# Mutating a minibinder against phosphoenolpyruvate–glycerone phosphotransferase

A phenylalanine stood out at the target site, an aromatic ring among aliphatic side chains, small residues and several arginines. It belonged to phosphoenolpyruvate–glycerone phosphotransferase from Actinomycetes, of which this sequence may be a single domain. All structures and binding outcomes here were computed with a model, not measured.

Target sequence: MTGIVVVSHSRQLAGAAVDLTRRLMPASRVRLETAAGTAEGALGTDAMAIVEAVGRADDGEGVVVLMDLGSAVMSAQTAVEFLDPEVAERTRLLAAPLVEGLFAAYSAAGIGRDLDRVCAEAERAVEAKRRQLAD

Starting binder, 66 residues: GEEEKEERREALEALLELLQSIYGSFERWKQEVVDGGEPEELIQFFENALRNAAKEIADTKAQLAQ

Here is the predicted structure of the unmutated complex.
């Protein structure tokens, strides 16, 4: 089952997003982990926390990573460099807004979609929003 | 105080807007599952998600009315 990691500069933002996701889809058994804030609890990201969260989220079927801000991408890319090669090969960093991407990914993973399909659904949620704004 | 009450109201309004957006996304996903002829379990999954989101919306509106 595809696991999900939420990377955020804010522990409060990550926690709220995860709590809401679980409240909306409580029957799902998807592994949903967070890497948010610094070790001291301040705003920021921590690449090693991301490595650890990916390890907790991975069951051998892959992990998708969602991020609140573009600057978190650097920490996530660094984290991928520290993963075991097999885990890294099945880890995807998604270019999707955190909330829409999270609900799309969690929904798709929860209904048994594989890694590539989970990624596609999360990215499609972004595309649907872009189309709305273009209209 | 008064500042805390205003901050709470603003947070609830932001939450309500978020929940309404999520509800709309679940509706579109459900319709795509229906149109694609997907298994009934997938339709039921989104029906349950819509019900839960509607409850959260109602709860948030009730808190805003207090």

On the binder's first helix, L18 rested against target V99, L19 against L20, I22 against L24 and F103, F26 against L24 and M25, and W29 against A104. On its second helix, L42, F45 and F46 together covered target M25, S107 and I111, while N52 hydrogen-bonded to the backbone of target L24. Binder E32, E38 and E56 formed salt bridges with target R124, R113 and R23, respectively.

A script chose the mutations, applying each step to the best design so far, called the current lead.

## Step 1: R28G

With R28G, predicted affinity for the target worsened. Binder R28, on the first helix, had only grazed target Q132, yet the variant could not be placed with confidence. So faint a contact explains little, but glycine makes a backbone more flexible and may have loosened the helix. The starting design remained the current lead.

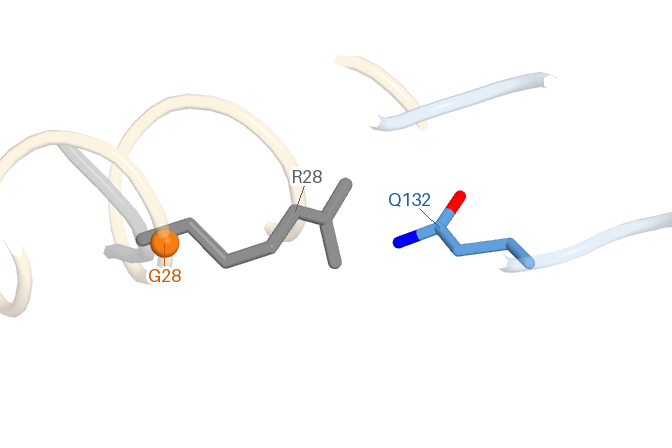
R28G near target Q132, with the old side chain in gray, the new in orange and the target residue in blue. Dashes in these pictures mark polar contacts in a single prediction; the text follows the consensus of the predictions, so the two can differ.

## Step 2: I22L

The modelled interaction of the I22L variant lost strength against the current lead. Binder I22 had nestled against target L24 and F103, and leucine gave no dependable pose. The two side chains are isomers that branch at different carbons, so shape may have mattered in this background. Isoleucine stayed.

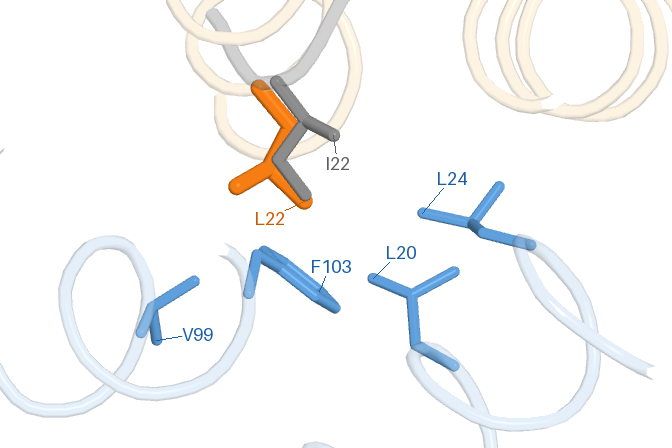
I22L among target L20, L24, V99 and F103.

## Step 3: I22M/W29I

Once I22M/W29I was introduced, the design became a weaker predicted binder. A flexible methionine replaced the isoleucine facing target L24 and F103, and a smaller side chain replaced the indole over target A104. The binding geometry became uncertain, and either change could have been responsible. Neither was kept.

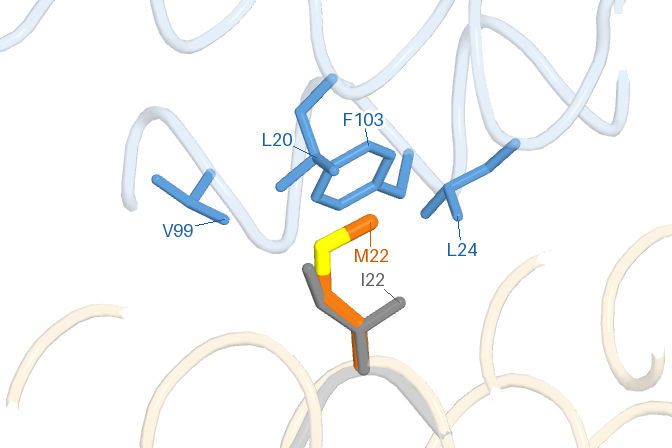
I22M laid onto the earlier pose, with target L20, L24, V99 and F103.

## Step 4: E32L/F45I

Next came E32L/F45I, and computed affinity fell. Leucine could not reproduce the salt bridge from binder E32 to target R124, and isoleucine lacked the broad ring that F45 had spread across target M25, S107 and I111. Both were plausible costs, but no reliable structure emerged, and the pair was dropped.

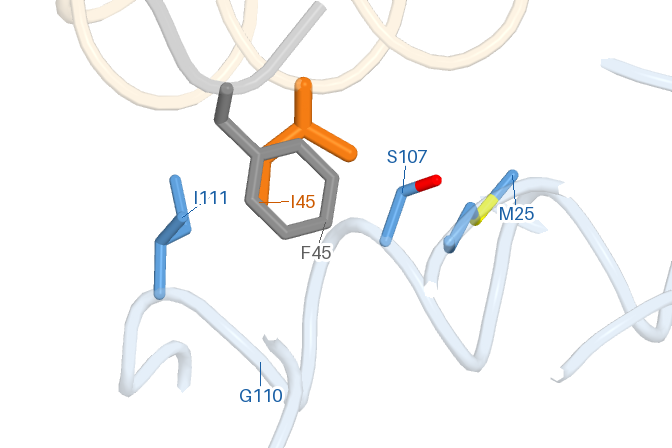
F45I beside target M25, S107, G110 and I111.

## Step 5: E32G/E56R

The E32G/E56R variant made a weaker predicted interaction than the current lead. It removed the acidic partners of target R124 and R23 and put a positive charge where R23 had met a negative one. Its placement was unresolved, so poorer charge pairing is only an inference; glycine may also have destabilized the first helix. Both glutamates stayed.

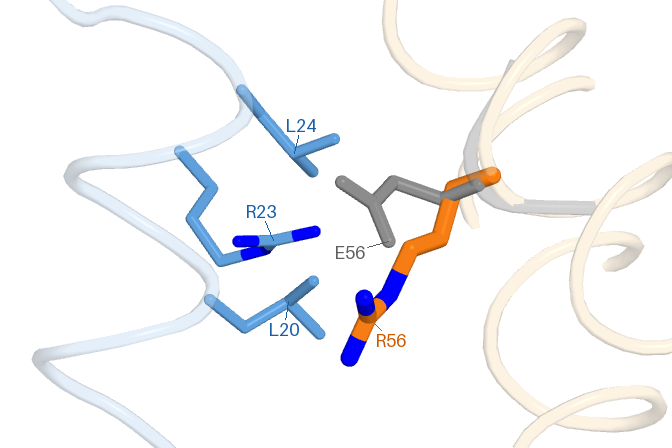
E56R overlaid on the earlier pose near target L20, R23 and L24.

## Step 6: E38W/F45N

With E38W/F45N in place, the binder was expected to hold less tightly. Its loop residue E38 had paired with target R113, which neutral tryptophan cannot do through a salt bridge. Small, polar asparagine also seemed a poor substitute for the ring against target M25 and I111. The variant found no convincing pose and was set aside.

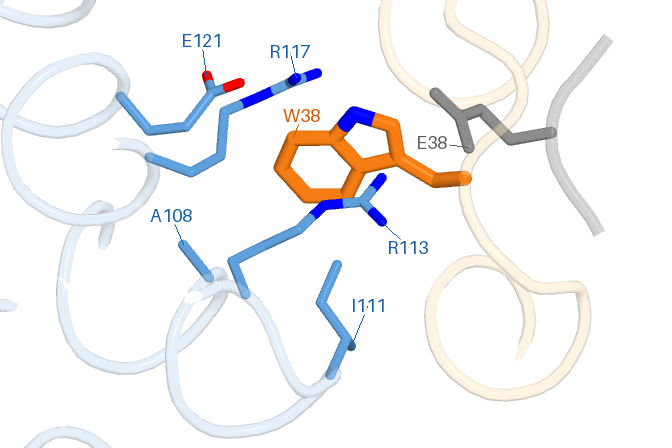
E38W laid onto the earlier pose, with target A108, I111, R113, R117 and E121.

## Step 7: I43V

With I43V, predicted affinity improved greatly. Neither isoleucine nor valine at this second-helix position touched the target steadily, but nearby binder F45 gained packing against target G110. Removing a single carbon may have let the helix settle differently, bringing the ring to a spot that glycine leaves open. The contacts did not fully explain so large an effect. This variant became the current lead.

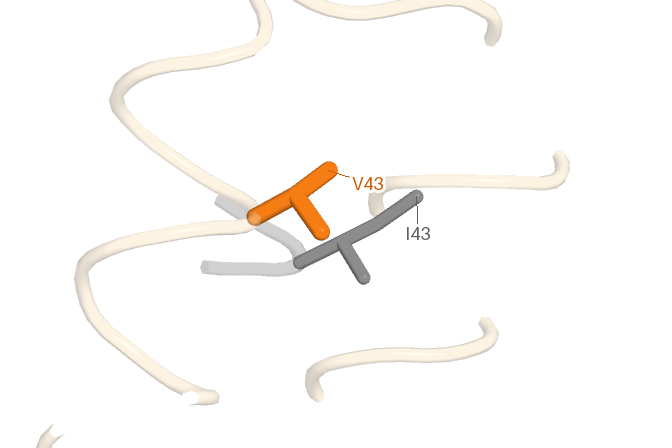
I43V, with no target residue close enough to be drawn.

## Step 8: E38R

The modelled interaction of the E38R variant lost much of the current lead's strength. Binder E38 had formed a salt bridge with target R113, and after the charge reversal no trustworthy pose remained. Because this mutation came alone, it offered direct evidence for glutamate over arginine here, probably because attraction had given way to repulsion. E38 was retained.

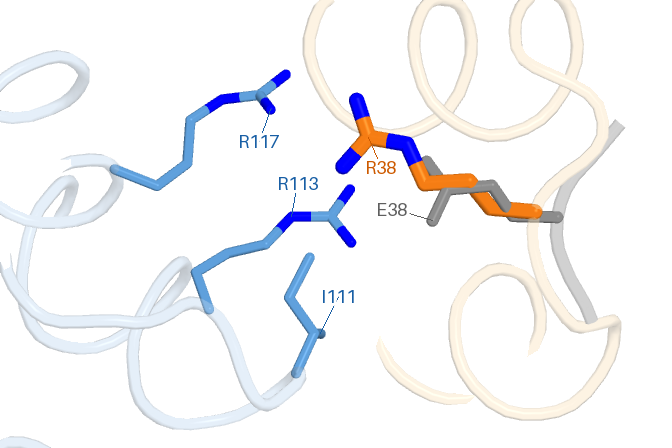
E38R superimposed on the earlier pose beside target I111, R113 and R117.

## Step 9: A49W

Once A49W was introduced, the design became a far weaker predicted binder. Binder A49, on the second helix, had only brushed target L24 and M25, and the tryptophan variant could not be positioned reliably. A light contact need not mean spare room: the indole probably crowded those residues. Alanine stayed.

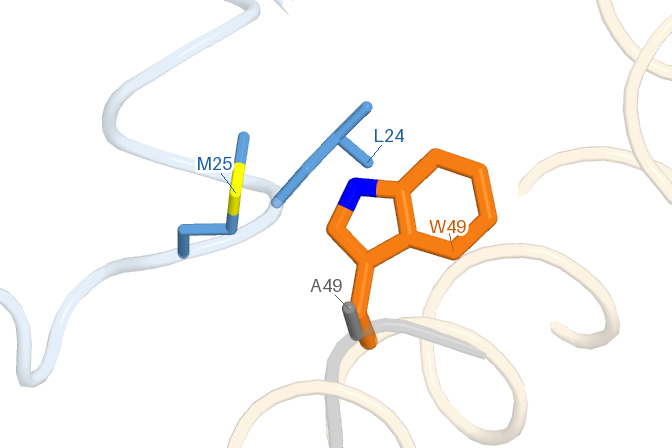
A49W laid onto the earlier pose against target L24 and M25.

## Step 10: I22G/N48L

For I22G/N48L, computed affinity dropped sharply. Glycine removed the side chain that had met target L24 and F103, whereas binder N48 had merely skimmed L24. Lost packing and a floppier first helix seemed the likelier causes, but the mutations came together and left no clear pose. Both were discarded.

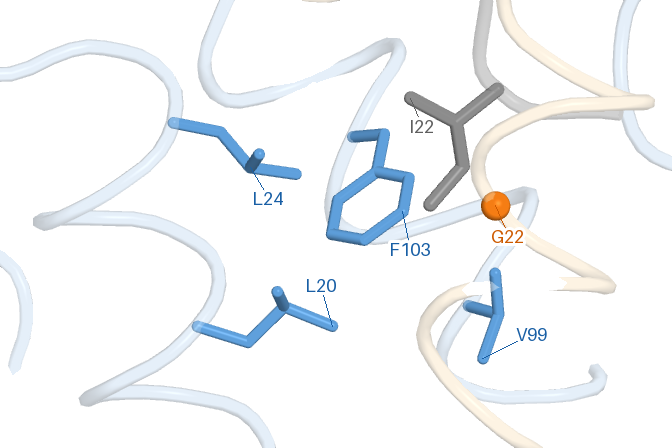
I22G facing target L20, L24, V99 and F103.

## Step 11: S25P/E40Q

The S25P/E40Q variant's predicted interaction was far weaker than the current lead's. Neither binder S25 nor E40 had a lasting target contact, and the variant's placement was uncertain, so contacts offered no explanation. Proline lacks the backbone hydrogen that helices use for bonding and may have distorted the stretch carrying binder I22, F26 and W29. The current lead stood.

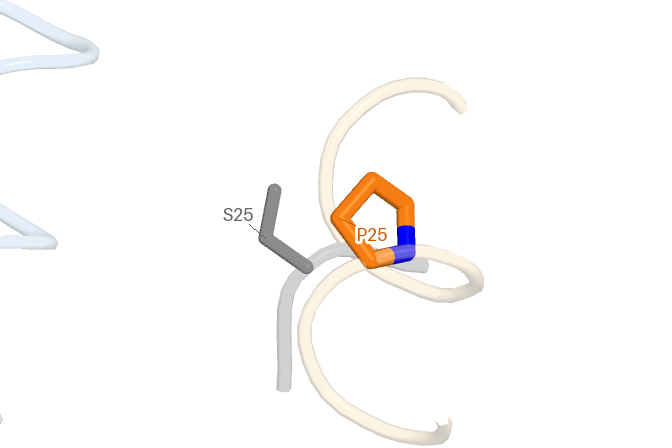
S25P overlaid on the earlier pose, with no target residue near enough to draw.

## Step 12: E32Y/L42V

After E32Y/L42V, the binder was expected to bind much more weakly. Binder E32 had bridged to target R124 while lying near the like-charged E121; tyrosine only grazed target R113. V42 still touched target I111. Elsewhere, binder W29 left target F103 and A104 for A108, I111 and E121, and binder F45 lost target G110. This suggested a shift to a poorer register, and the pair was rejected.

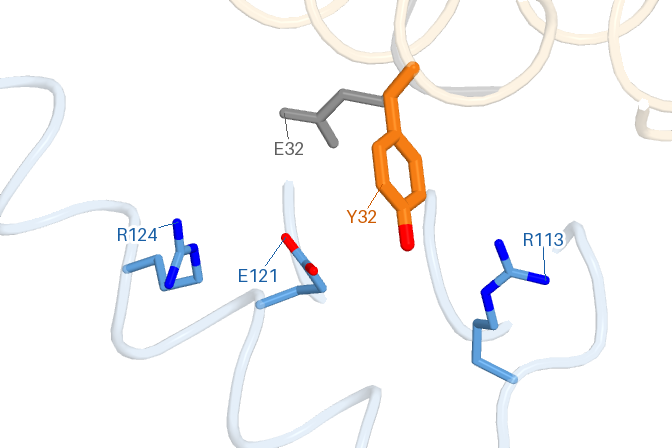
E32Y with target R113, E121 and R124.

## Step 13: W29I

With W29I alone, predicted affinity worsened greatly. In the current lead, binder W29 lay across target F103, A104 and S107, while the isoleucine variant had no well-defined pose. A broad indole can reach over small residues to an aromatic neighbour, and isoleucine probably could not cover that surface. Tryptophan stayed.

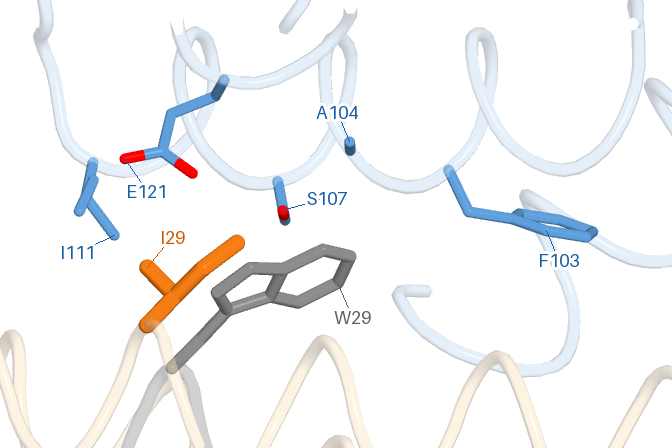
W29I near target F103, A104, S107, I111 and E121.

## Step 14: G36A/L42N

The modelled interaction of the G36A/L42N variant gained strength over the current lead. Binder position 36 had no steady target contact before or after, and N42 leaned on target I111 as leucine had, leaving the gain unexplained by contacts. Alanine may have steadied the first helix, though neither mutation was tested alone. Both were carried forward.

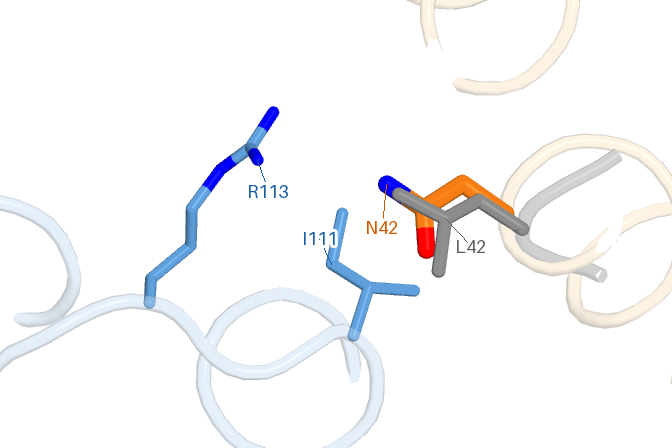
L42N beside target I111 and R113.

## Step 15: I22L

Once I22L was introduced into this newer background, predicted binding became neither clearly tighter nor weaker. Leucine kept the contact with target F103 but lost that with L24. The same mutation had hurt in step 2, so the intervening changes may have made the interface more tolerant. The current lead kept I22.

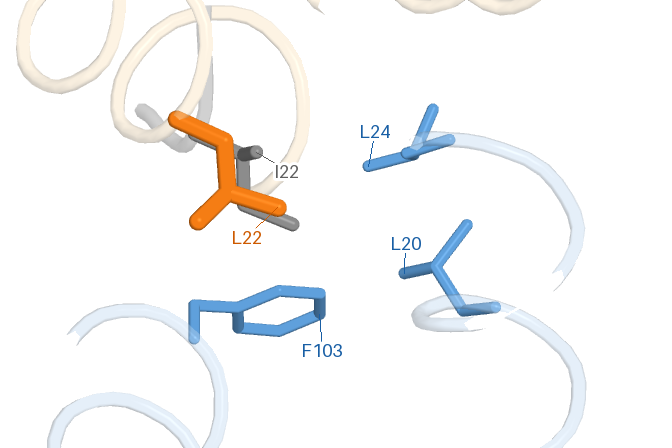
I22L next to target L20, L24 and F103.

## Step 16: Q31E/N42A

For Q31E/N42A, computed affinity declined. Binder position 31, on the first helix, made no persistent target contact with either residue, and A42 still met target I111. A smaller packing surface or an added negative charge beside binder E32 might have mattered, but the contacts did not settle it. Neither mutation was kept.

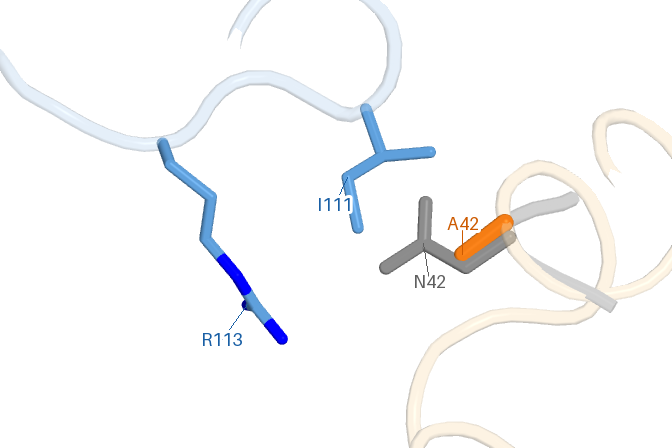
N42A with target I111 and R113.

## Step 17: W29K/E56R

The W29K/E56R variant's predicted interaction lost strength against the current lead. Binder K29 still touched target A104 and gained a salt bridge to E121, but it gave up F103 and S107 and sat near the positive R124. Binder R56 faced target R23 with a like charge where glutamate had paired with it. The new bridge apparently did not repay these costs, and the pair was dropped.

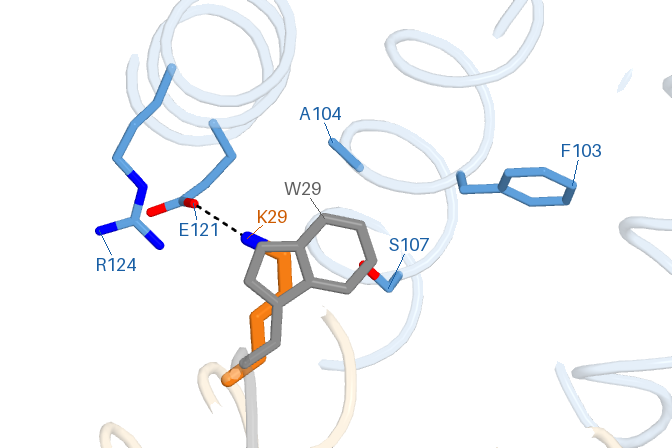
W29K among target F103, A104, S107, E121 and R124.

## Step 18: A53M/E56D

With A53M/E56D introduced on the second helix, the design became a far weaker predicted binder. Binder A53 had lightly touched target L24, and E56 had both packed against and bridged to target R23. Methionine may have been too bulky, or aspartate too short despite keeping the charge. No credible pose emerged to distinguish these ideas, and the current lead was unchanged.

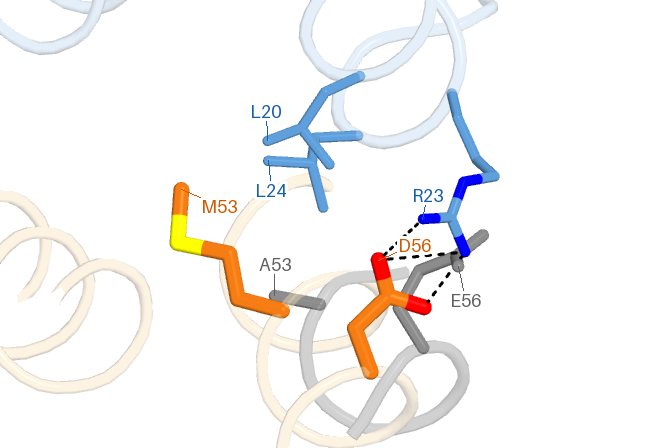
E56D and A53M near target L20, R23 and L24.

## Step 19: L18T/N48D

With L18T/N48D, predicted affinity improved. Binder T18 rested on target V99 as leucine had, and D48, like asparagine, only brushed target L24. Binder I22, however, now also reached V99. The smaller threonine may have made room for it, although a contribution from aspartate could not be excluded. Both mutations joined the current lead.

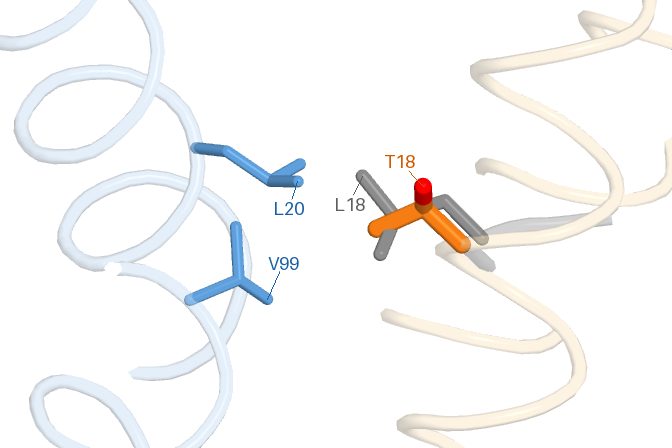
L18T beside target L20 and V99.

## The final design: L18T/G36A/L42N/I43V/N48D

The best design combined the mutations from steps 7, 14 and 19. It was predicted to bind far better than the start, with a confidently modelled interface.

Final binder: GEEEKEERREALEALLETLQSIYGSFERWKQEVVDAGEPEENVQFFEDALRNAAKEIADTKAQLAQ

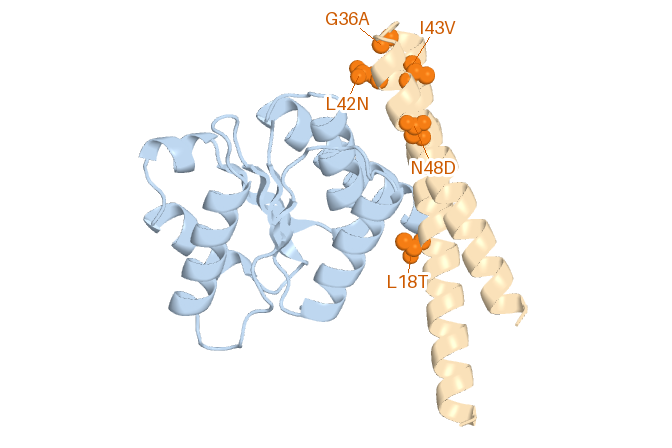
The whole final complex, with the target in pale blue, the binder in pale orange and the side chains that differ from the start as orange spheres.

## What this target wants from a binder

The predictions favored a hydrophobic centre: a branched aliphatic residue at binder position 22 against target L24, V99 and F103, tryptophan at 29 over F103, A104 and S107, and phenylalanine at 45 across M25, S107, G110 and I111, although F45 was only changed in pairs. Binder L19, F26 and F46 added packing, while S21 and N52 hydrogen-bonded to target K129 and the L24 backbone; none of these was varied.

Around that centre, the predictions favored glutamates at binder positions 32, 38 and 56, facing target R124, R113 and R23, with the cleanest evidence at 38. They disfavored reversing the charge at 38, shrinking W29 and adding bulk at A49. Glycine or proline substitutions in the first helix and methionine at 53 also appeared only in variants predicted to be weaker.

The predicted gains came from steps that left the main anchors intact and made modest changes beside them: valine at 43, alanine at 36 with asparagine at 42, and threonine at 18 with aspartate at 48.